# Side-chain replacements in a minibinder against the EF1B guanine nucleotide exchange domain

The target was a protein containing the guanine nucleotide exchange domain of the translation elongation factor EF1B beta/delta subunit. The sequence used may represent only that domain.

Target sequence: MICVGHVVVKYKVTLDQPEDGSPDYEGIASVISDFEEVQEVEVKPLAFGMMYIEVQAVLGEGEGIVDGFEDKVKQVDDLVGQIEALEMGRL

The site comprised strand residues, an acidic loop and a loop bearing a phenylalanine. The binder was a 67-residue design with two helices.

Starting design: NFRSLSRRAKRAAIDTHIQLAKNIIRLLRRMERAGLKSAGSRAQYREGVAELRRTLIAIAIMMRAAQ

Predicted structure:
């Protein structure tokens, strides 16, 4: 029997504002939603008309797995700025 | 409560607020370039300035509390 632990992490992903227009929140969210680790994404209001992307992911507890996933999310788009873990729970 | 957060979580909260402040400034500059021609745009601009002020005050408080 192989025992592999997993955690569910809820992330707040915030984006930089482009010089003109708005970030493509739904397009970026769609790319994130396609990752194997991601259960759910939702675009939510933040402040002053800006939005953030809420990401719920199931991640292994192995060394570097959480950091690797966060790095992957940051690479989805040049506008992805900060990623903050809001909640974390064991499965 | 900010004071009860871990060192890493305090840094993340501060960085998130700094990002927000930078984004508000960028949006305010865009409104300035557009000329603030209507009462509605001027009201929105004032709301943005108020939000920026609150964000900067929060950053200052957090940075002092993190020392």
């Amino acid at each position: 029997m192989i025992c592999v632990g997993h955690v569910v992490v809820k992330y707040k992903v915030t984006l930089d504002q482009p010089e003109d227009g708005s970030p493509d929140y739904e397009g970026i969210a769609s790319v994130i939603s396609d990752f194997e680790e991601v259960q759910e994404v939702e675009v939510k209001p933040l402040a002053f008309g800006m939005m953030y992307i809420e990401v719920q992911a199931v991640l292994g507890e192995g060394e570097g797995i959480v950091d690797g996933f966060e790095d992957k999310v940051k690479q989805v788009d040049d506008l992805v700025g900060q990623i903050e873990a809001l909640e974390m729970g064991r499965l | 409560n900010f004071r009860s957060l871990s060192r890493r979580a305090k840094r993340a909260a501060i960085d998130t607020h700094i990002q927000l402040a930078k984004n508000i400034i960028r949006l305010l500059r865009r409104m300035e370039r557009a000329g603030l021609k209507s009462a509605g745009s001027r009201a929105q601009y004032r709301e943005g300035v108020a939000e920026l002020r609150r964000t900067l005050i929060a950053i200052a408080i957090m940075m002092r509390a993190a020392q």

All structures and binding outcomes described here were predicted computationally, and none was measured. Each variant was compared with its parent, the best design up to that point.

## 1. Gln44 to Arg

Replacing Gln44 with Arg in binder helix 2 was predicted to strengthen binding greatly. Both side chains lay against target Phe48, so the contacts in this comparison did not explain the gain. Arg44 was carried forward.

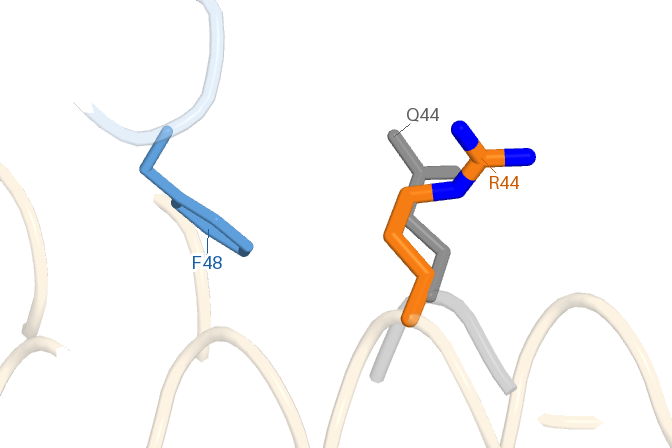
Gln44 to Arg beside target Phe48, with the old side chain in gray, the new one in orange and the target in blue. Throughout, dashed lines are the polar contacts of just the one model drawn; the text counts only contacts that most of the models share.

## 2. Gly48 to Leu

Changing Gly48 to Leu in helix 2 was predicted to be strongly deleterious. The glycine had only grazed target Phe48, and the variant could not be placed reliably on the target. A bulky side chain may have taken space needed by the ring. Gly48 was retained.

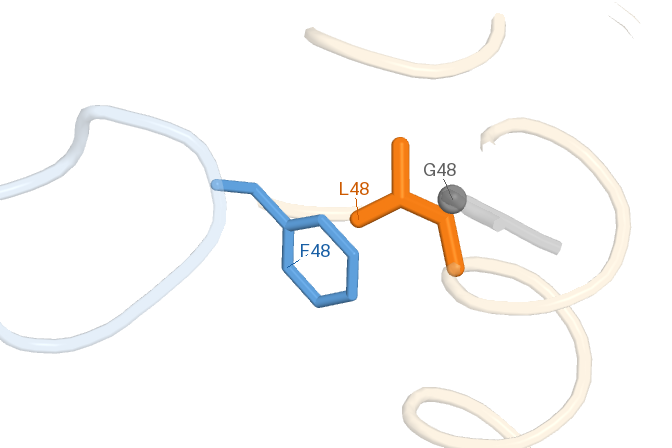
Gly48 to Leu, with target Phe48.

## 3. Arg26 to Asn and Arg44 to Tyr

With Arg26 to Asn in helix 1 and Arg44 to Tyr in helix 2, the design was much less likely to bind, by the model. The shorter Asn26 lost the arginine's hydrogen bond to the backbone of target Gln17. Tyr44 still lay against target Phe48 and hydrogen-bonded to its backbone. The effects could not be separated, and neither replacement was kept.

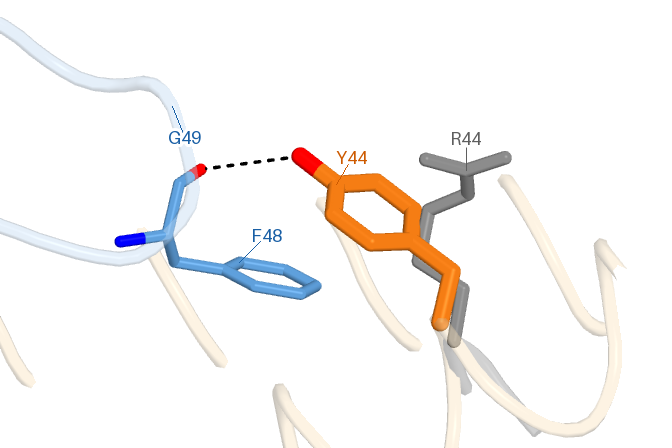
Arg44 to Tyr, with target Phe48 and Gly49.

## 4. Ala13 to Lys and Ala65 to Leu

Ala13 to Lys in helix 1, combined with Ala65 to Leu in helix 2, was predicted to be beneficial. Ala13 had scarcely reached target Glu84, whereas the long, positive lysine rested against it and formed a salt bridge. Position 65 made no lasting target contact in either form. The charge pair was the likelier cause, although it was not tested alone. Both replacements entered the parent.

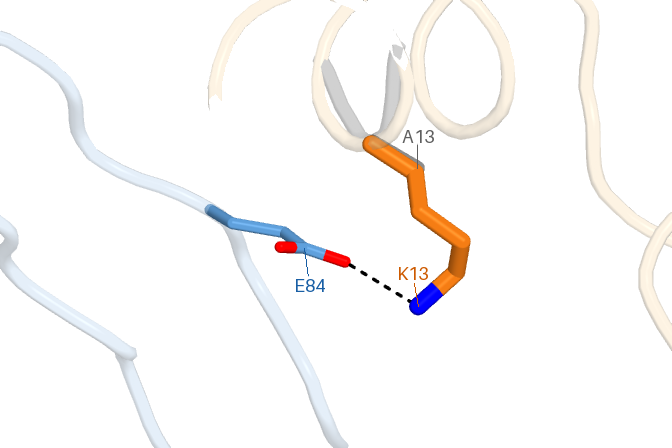
Ala13 to Lys, with target Glu84.

## 5. Arg44 to Leu

Arg44 to Leu in helix 2 was predicted to weaken binding sharply. In this parent, Arg44 both lay against target Phe48 and hydrogen-bonded to its backbone. Leucine preserved the packing but could not donate that bond, and binder Leu20 lost contact with target Ala47. Nonpolar contact alone appeared insufficient here, and Arg44 stayed.

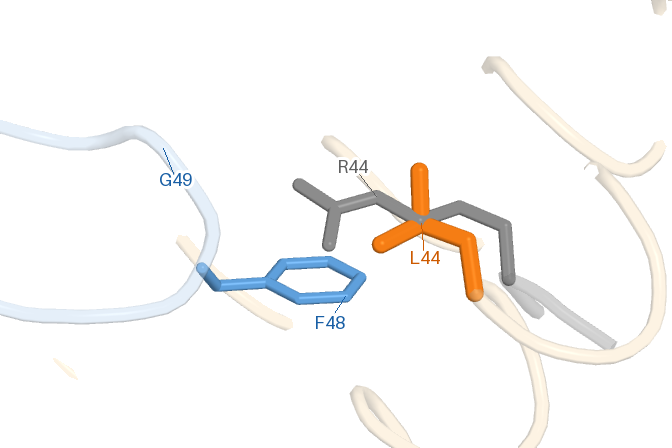
Arg44 to Leu, with target Phe48 and Gly49.

## 6. Ala12 to Ser

Replacing Ala12 with Ser in helix 1 was predicted to be neutral. Alanine had brushed target Ile83 and Glu84, while serine hydrogen-bonded to the Ile83 backbone. The new bond may only have repaid the cost of removing water from the hydroxyl. The parent was unchanged.

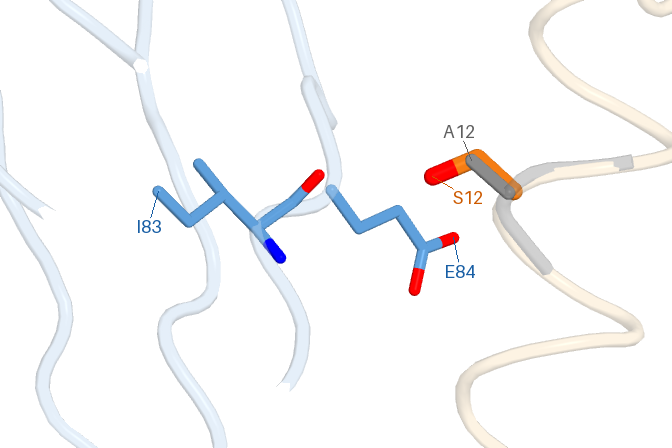
Ala12 to Ser, with target Ile83 and Glu84.

## 7. Thr16 to Tyr

Thr16 to Tyr in helix 1 made the design far less likely to bind, by the model. Threonine had hydrogen-bonded to target Glu84, and the variant had no dependable binding geometry. The aromatic ring was probably too large to fit against the target strands. Thr16 was kept.

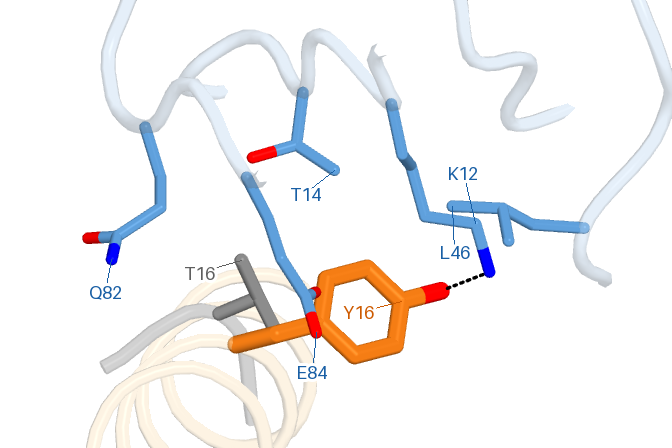
Thr16 to Tyr, with target Lys12, Thr14, Leu46, Gln82 and Glu84.

## 8. Glu47 to Pro

Changing Glu47 to Pro in helix 2 was predicted to be highly deleterious. The glutamate had made only glancing contact with target Phe48, yet the variant's placement became uncertain. Proline lacks a backbone amide hydrogen and may have distorted the helix. It was not adopted.

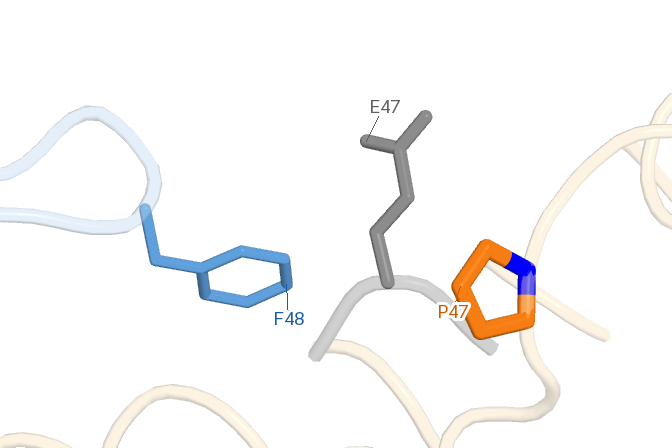
Glu47 to Pro, overlaid on the parent's pose, with target Phe48.

## 9. Leu27 to Gly and Arg44 to Pro

Together, Leu27 to Gly in helix 1 and Arg44 to Pro in helix 2 were predicted to weaken binding greatly. Leu27 had nestled among target Gln17, Phe48 and Met50, and Arg44 had engaged Phe48. No reliable complex was obtained. Each replacement removed an interface side chain and introduced a poor helix former, so either could have been responsible. Both were discarded.

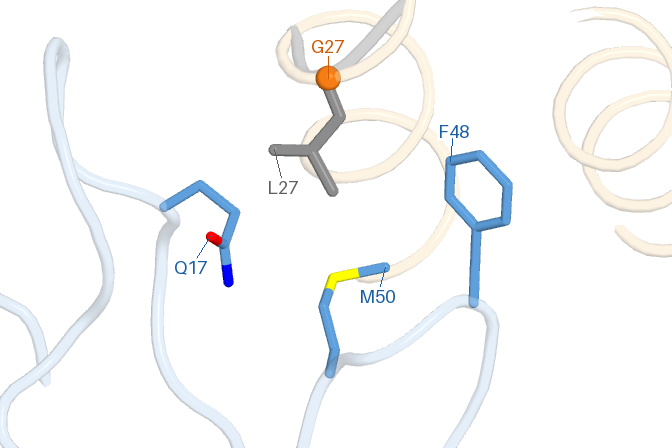
Leu27 to Gly, overlaid on the parent's pose, with target Gln17, Phe48 and Met50.

## 10. Leu20 to Phe and Arg44 to Ile

Leu20 to Phe in helix 1, paired with Arg44 to Ile in helix 2, was predicted to be deleterious. Phe20 kept the leucine's contacts with target Leu46, Ala47 and Met50, but Ile44 hardly reached target Phe48 and lost the backbone hydrogen bond. Phe48 also traded binder Leu27 and Met31 for Glu47 and Glu51, suggesting a less favorable seating of the ring. The parent was retained.

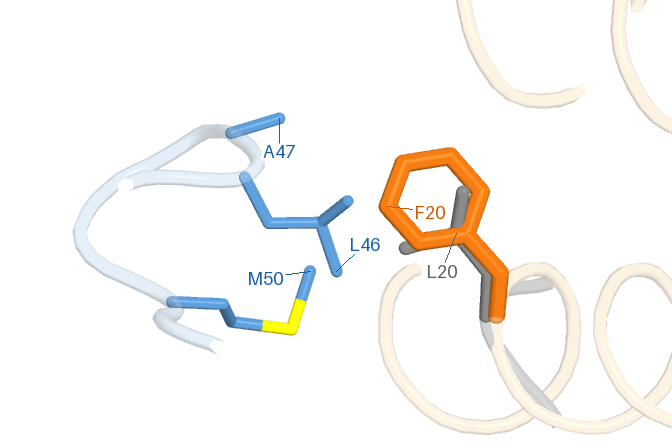
Leu20 to Phe, with target Leu46, Ala47 and Met50.

## 11. Leu27 to Ala and Arg30 to Lys

A variant carrying Leu27 to Ala and Arg30 to Lys, both in helix 1, was much less likely to bind, by the model. Ala27 still met target Phe48 but not Gln17 or Met50, and binder Leu20 also lost Met50. Lys30 preserved backbone hydrogen bonds to target Pro18 and Glu19 but lost the bond to Gly21 and the contact with Asp20. Thinner packing, a looser hold on the loop or both may have contributed. Neither replacement was kept.

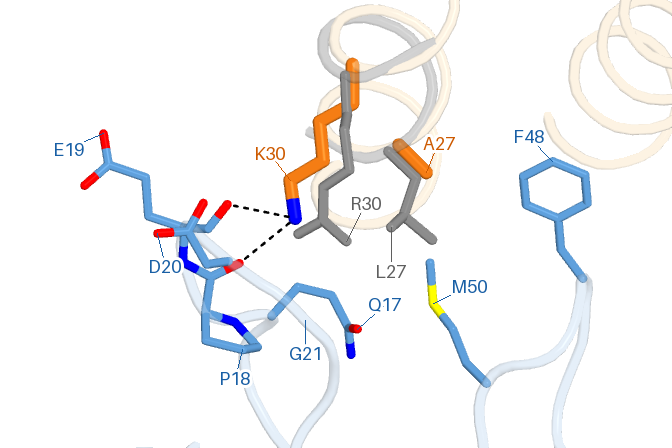
Leu27 to Ala and Arg30 to Lys, with target Gln17 through Gly21, Phe48 and Met50.

## 12. Glu51 to Arg

Replacing Glu51 with Arg in helix 2 was predicted to weaken binding. Both residues rested on target Ala47, so the contacts did not reveal why the charge reversal was unfavorable. Glu51 remained.

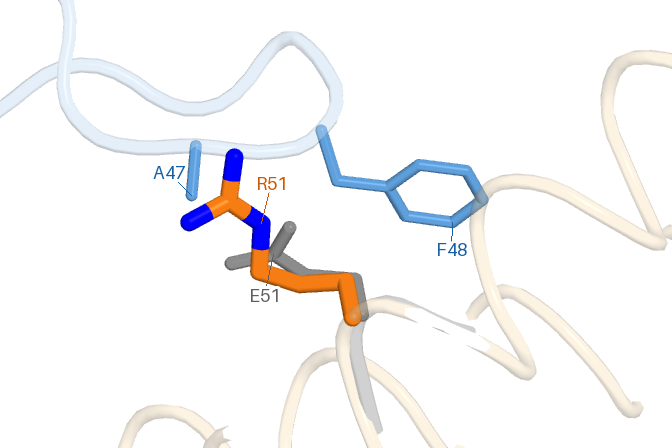
Glu51 to Arg, with target Ala47 and Phe48.

## 13. Gln19 to Leu

Gln19 to Leu in helix 1 was predicted to strengthen binding. Glutamine had hydrogen-bonded to target Thr14 and Asp16 while lying against Thr14 and Gln82. Leucine gave up those bonds but extended the packing to Asp16 and Gly81. A nonpolar side chain may have covered this patch at a lower desolvation cost. Leu19 was carried forward.

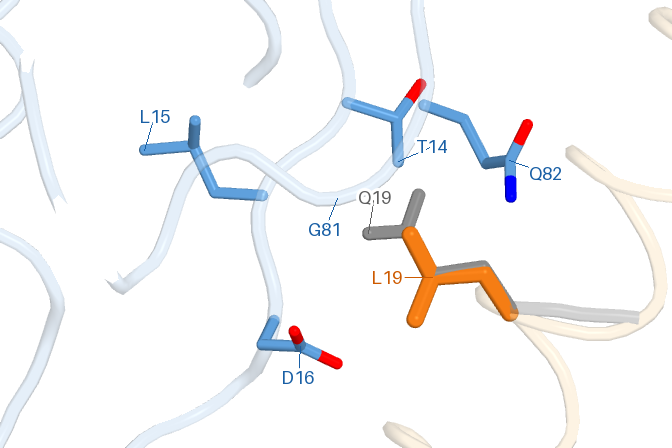
Gln19 to Leu, with target Thr14, Leu15, Asp16, Gly81 and Gln82.

## 14. Ala12 to Val and Arg30 to His

The combination of Ala12 to Val and Arg30 to His in helix 1 was predicted to be neutral. Val12 made fuller contact with target Glu84, while His30 retained only the backbone hydrogen bond to target Glu19. Binder Thr16 exchanged its bond to Glu84 for contact with target Gln82. Gains and losses may have cancelled, or each may have been small. The parent was unchanged.

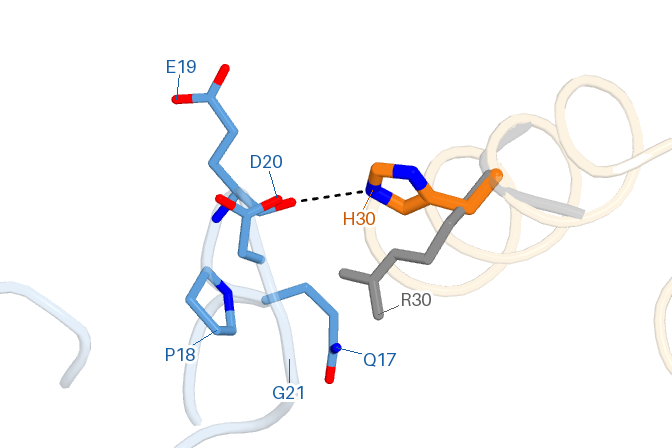
Arg30 to His, with target Gln17 through Gly21.

## 15. Leu20 to Phe

On its own, Leu20 to Phe in helix 1 was predicted to be deleterious. The ring again met target Leu46, Ala47 and Met50. However, binder Thr16 lost its contacts with target Thr14 and Glu84, and binder Glu51 lost Ala47. The added bulk may have shifted neighboring residues, outweighing a new salt bridge between binder Arg26 and target Asp16. Leu20 stayed.

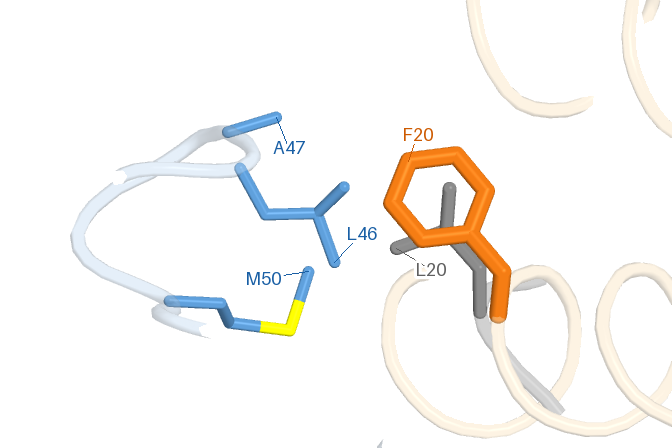
Leu20 to Phe, with target Leu46, Ala47 and Met50.

## 16. Arg44 to Gln

Returning Arg44 to Gln in helix 2 left the design less likely to bind, by the model. Glutamine only skimmed target Phe48 and made no bond to its backbone, while binder Leu20 lost target Ala47. Although also a hydrogen-bond donor, glutamine may have lacked the necessary reach. Arg44 was retained.

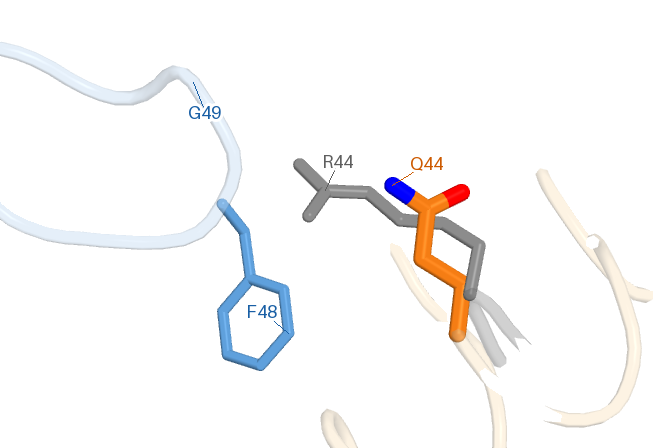
Arg44 to Gln, with target Phe48 and Gly49.

## 17. Asp15 to Asn

Changing Asp15 to Asn in helix 1 was predicted to leave binding essentially unchanged. Asparagine sat more closely against target Gln82 than aspartate had, but neither this contact nor the loss of charge appeared to matter much. The replacement was not adopted.

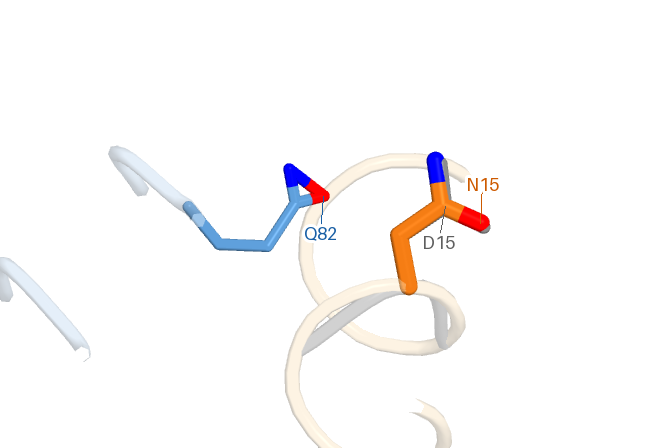
Asp15 to Asn, with target Gln82.

## Final design and target preferences

The best design carried Ala13 to Lys, Gln19 to Leu, Gln44 to Arg and Ala65 to Leu. It had a confidently modelled interface and was predicted to be far more likely to bind than the starting design.

Final design: NFRSLSRRAKRAKIDTHILLAKNIIRLLRRMERAGLKSAGSRARYREGVAELRRTLIAIAIMMRLAQ

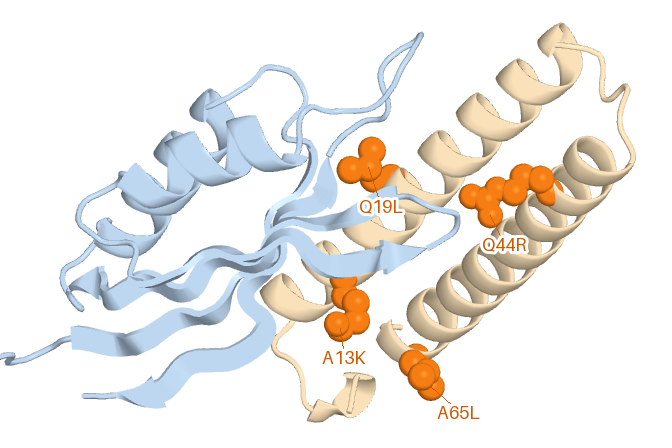
The final complex, with the target in pale blue, the binder in pale orange and side chains that differ from the start as orange spheres.

The predictions favored a nonpolar center on binder helix 1. Leucine was preferred to glutamine at position 19, over target Thr14 and Gln82, and to phenylalanine at position 20, against target Leu46, Ala47 and Met50. Binder Leu27, Leu28 and Met31 gathered around target Phe48. On helix 2, arginine was the best residue tried at position 44, plausibly because it could both cover Phe48 and reach its backbone.

Polar contacts surrounded this center. Binder Thr16 hydrogen-bonded to target Glu84, and binder Asn23, Arg26 and Arg30 bonded to the target backbone between Leu15 and Gly21. Basic residues matched the target's acids: binder Lys13 with Glu84, Arg8 with Asp67 and Glu70, Lys22 with Asp16, and Arg33 with Glu19. None of these salt bridges was tested in isolation.

The predictions disfavored added bulk at binder positions 16, 20 and 48, proline within helix 2, and arginine at position 51. Shorter side chains at positions 26 and 27 also fared poorly, although they were tried only alongside other replacements.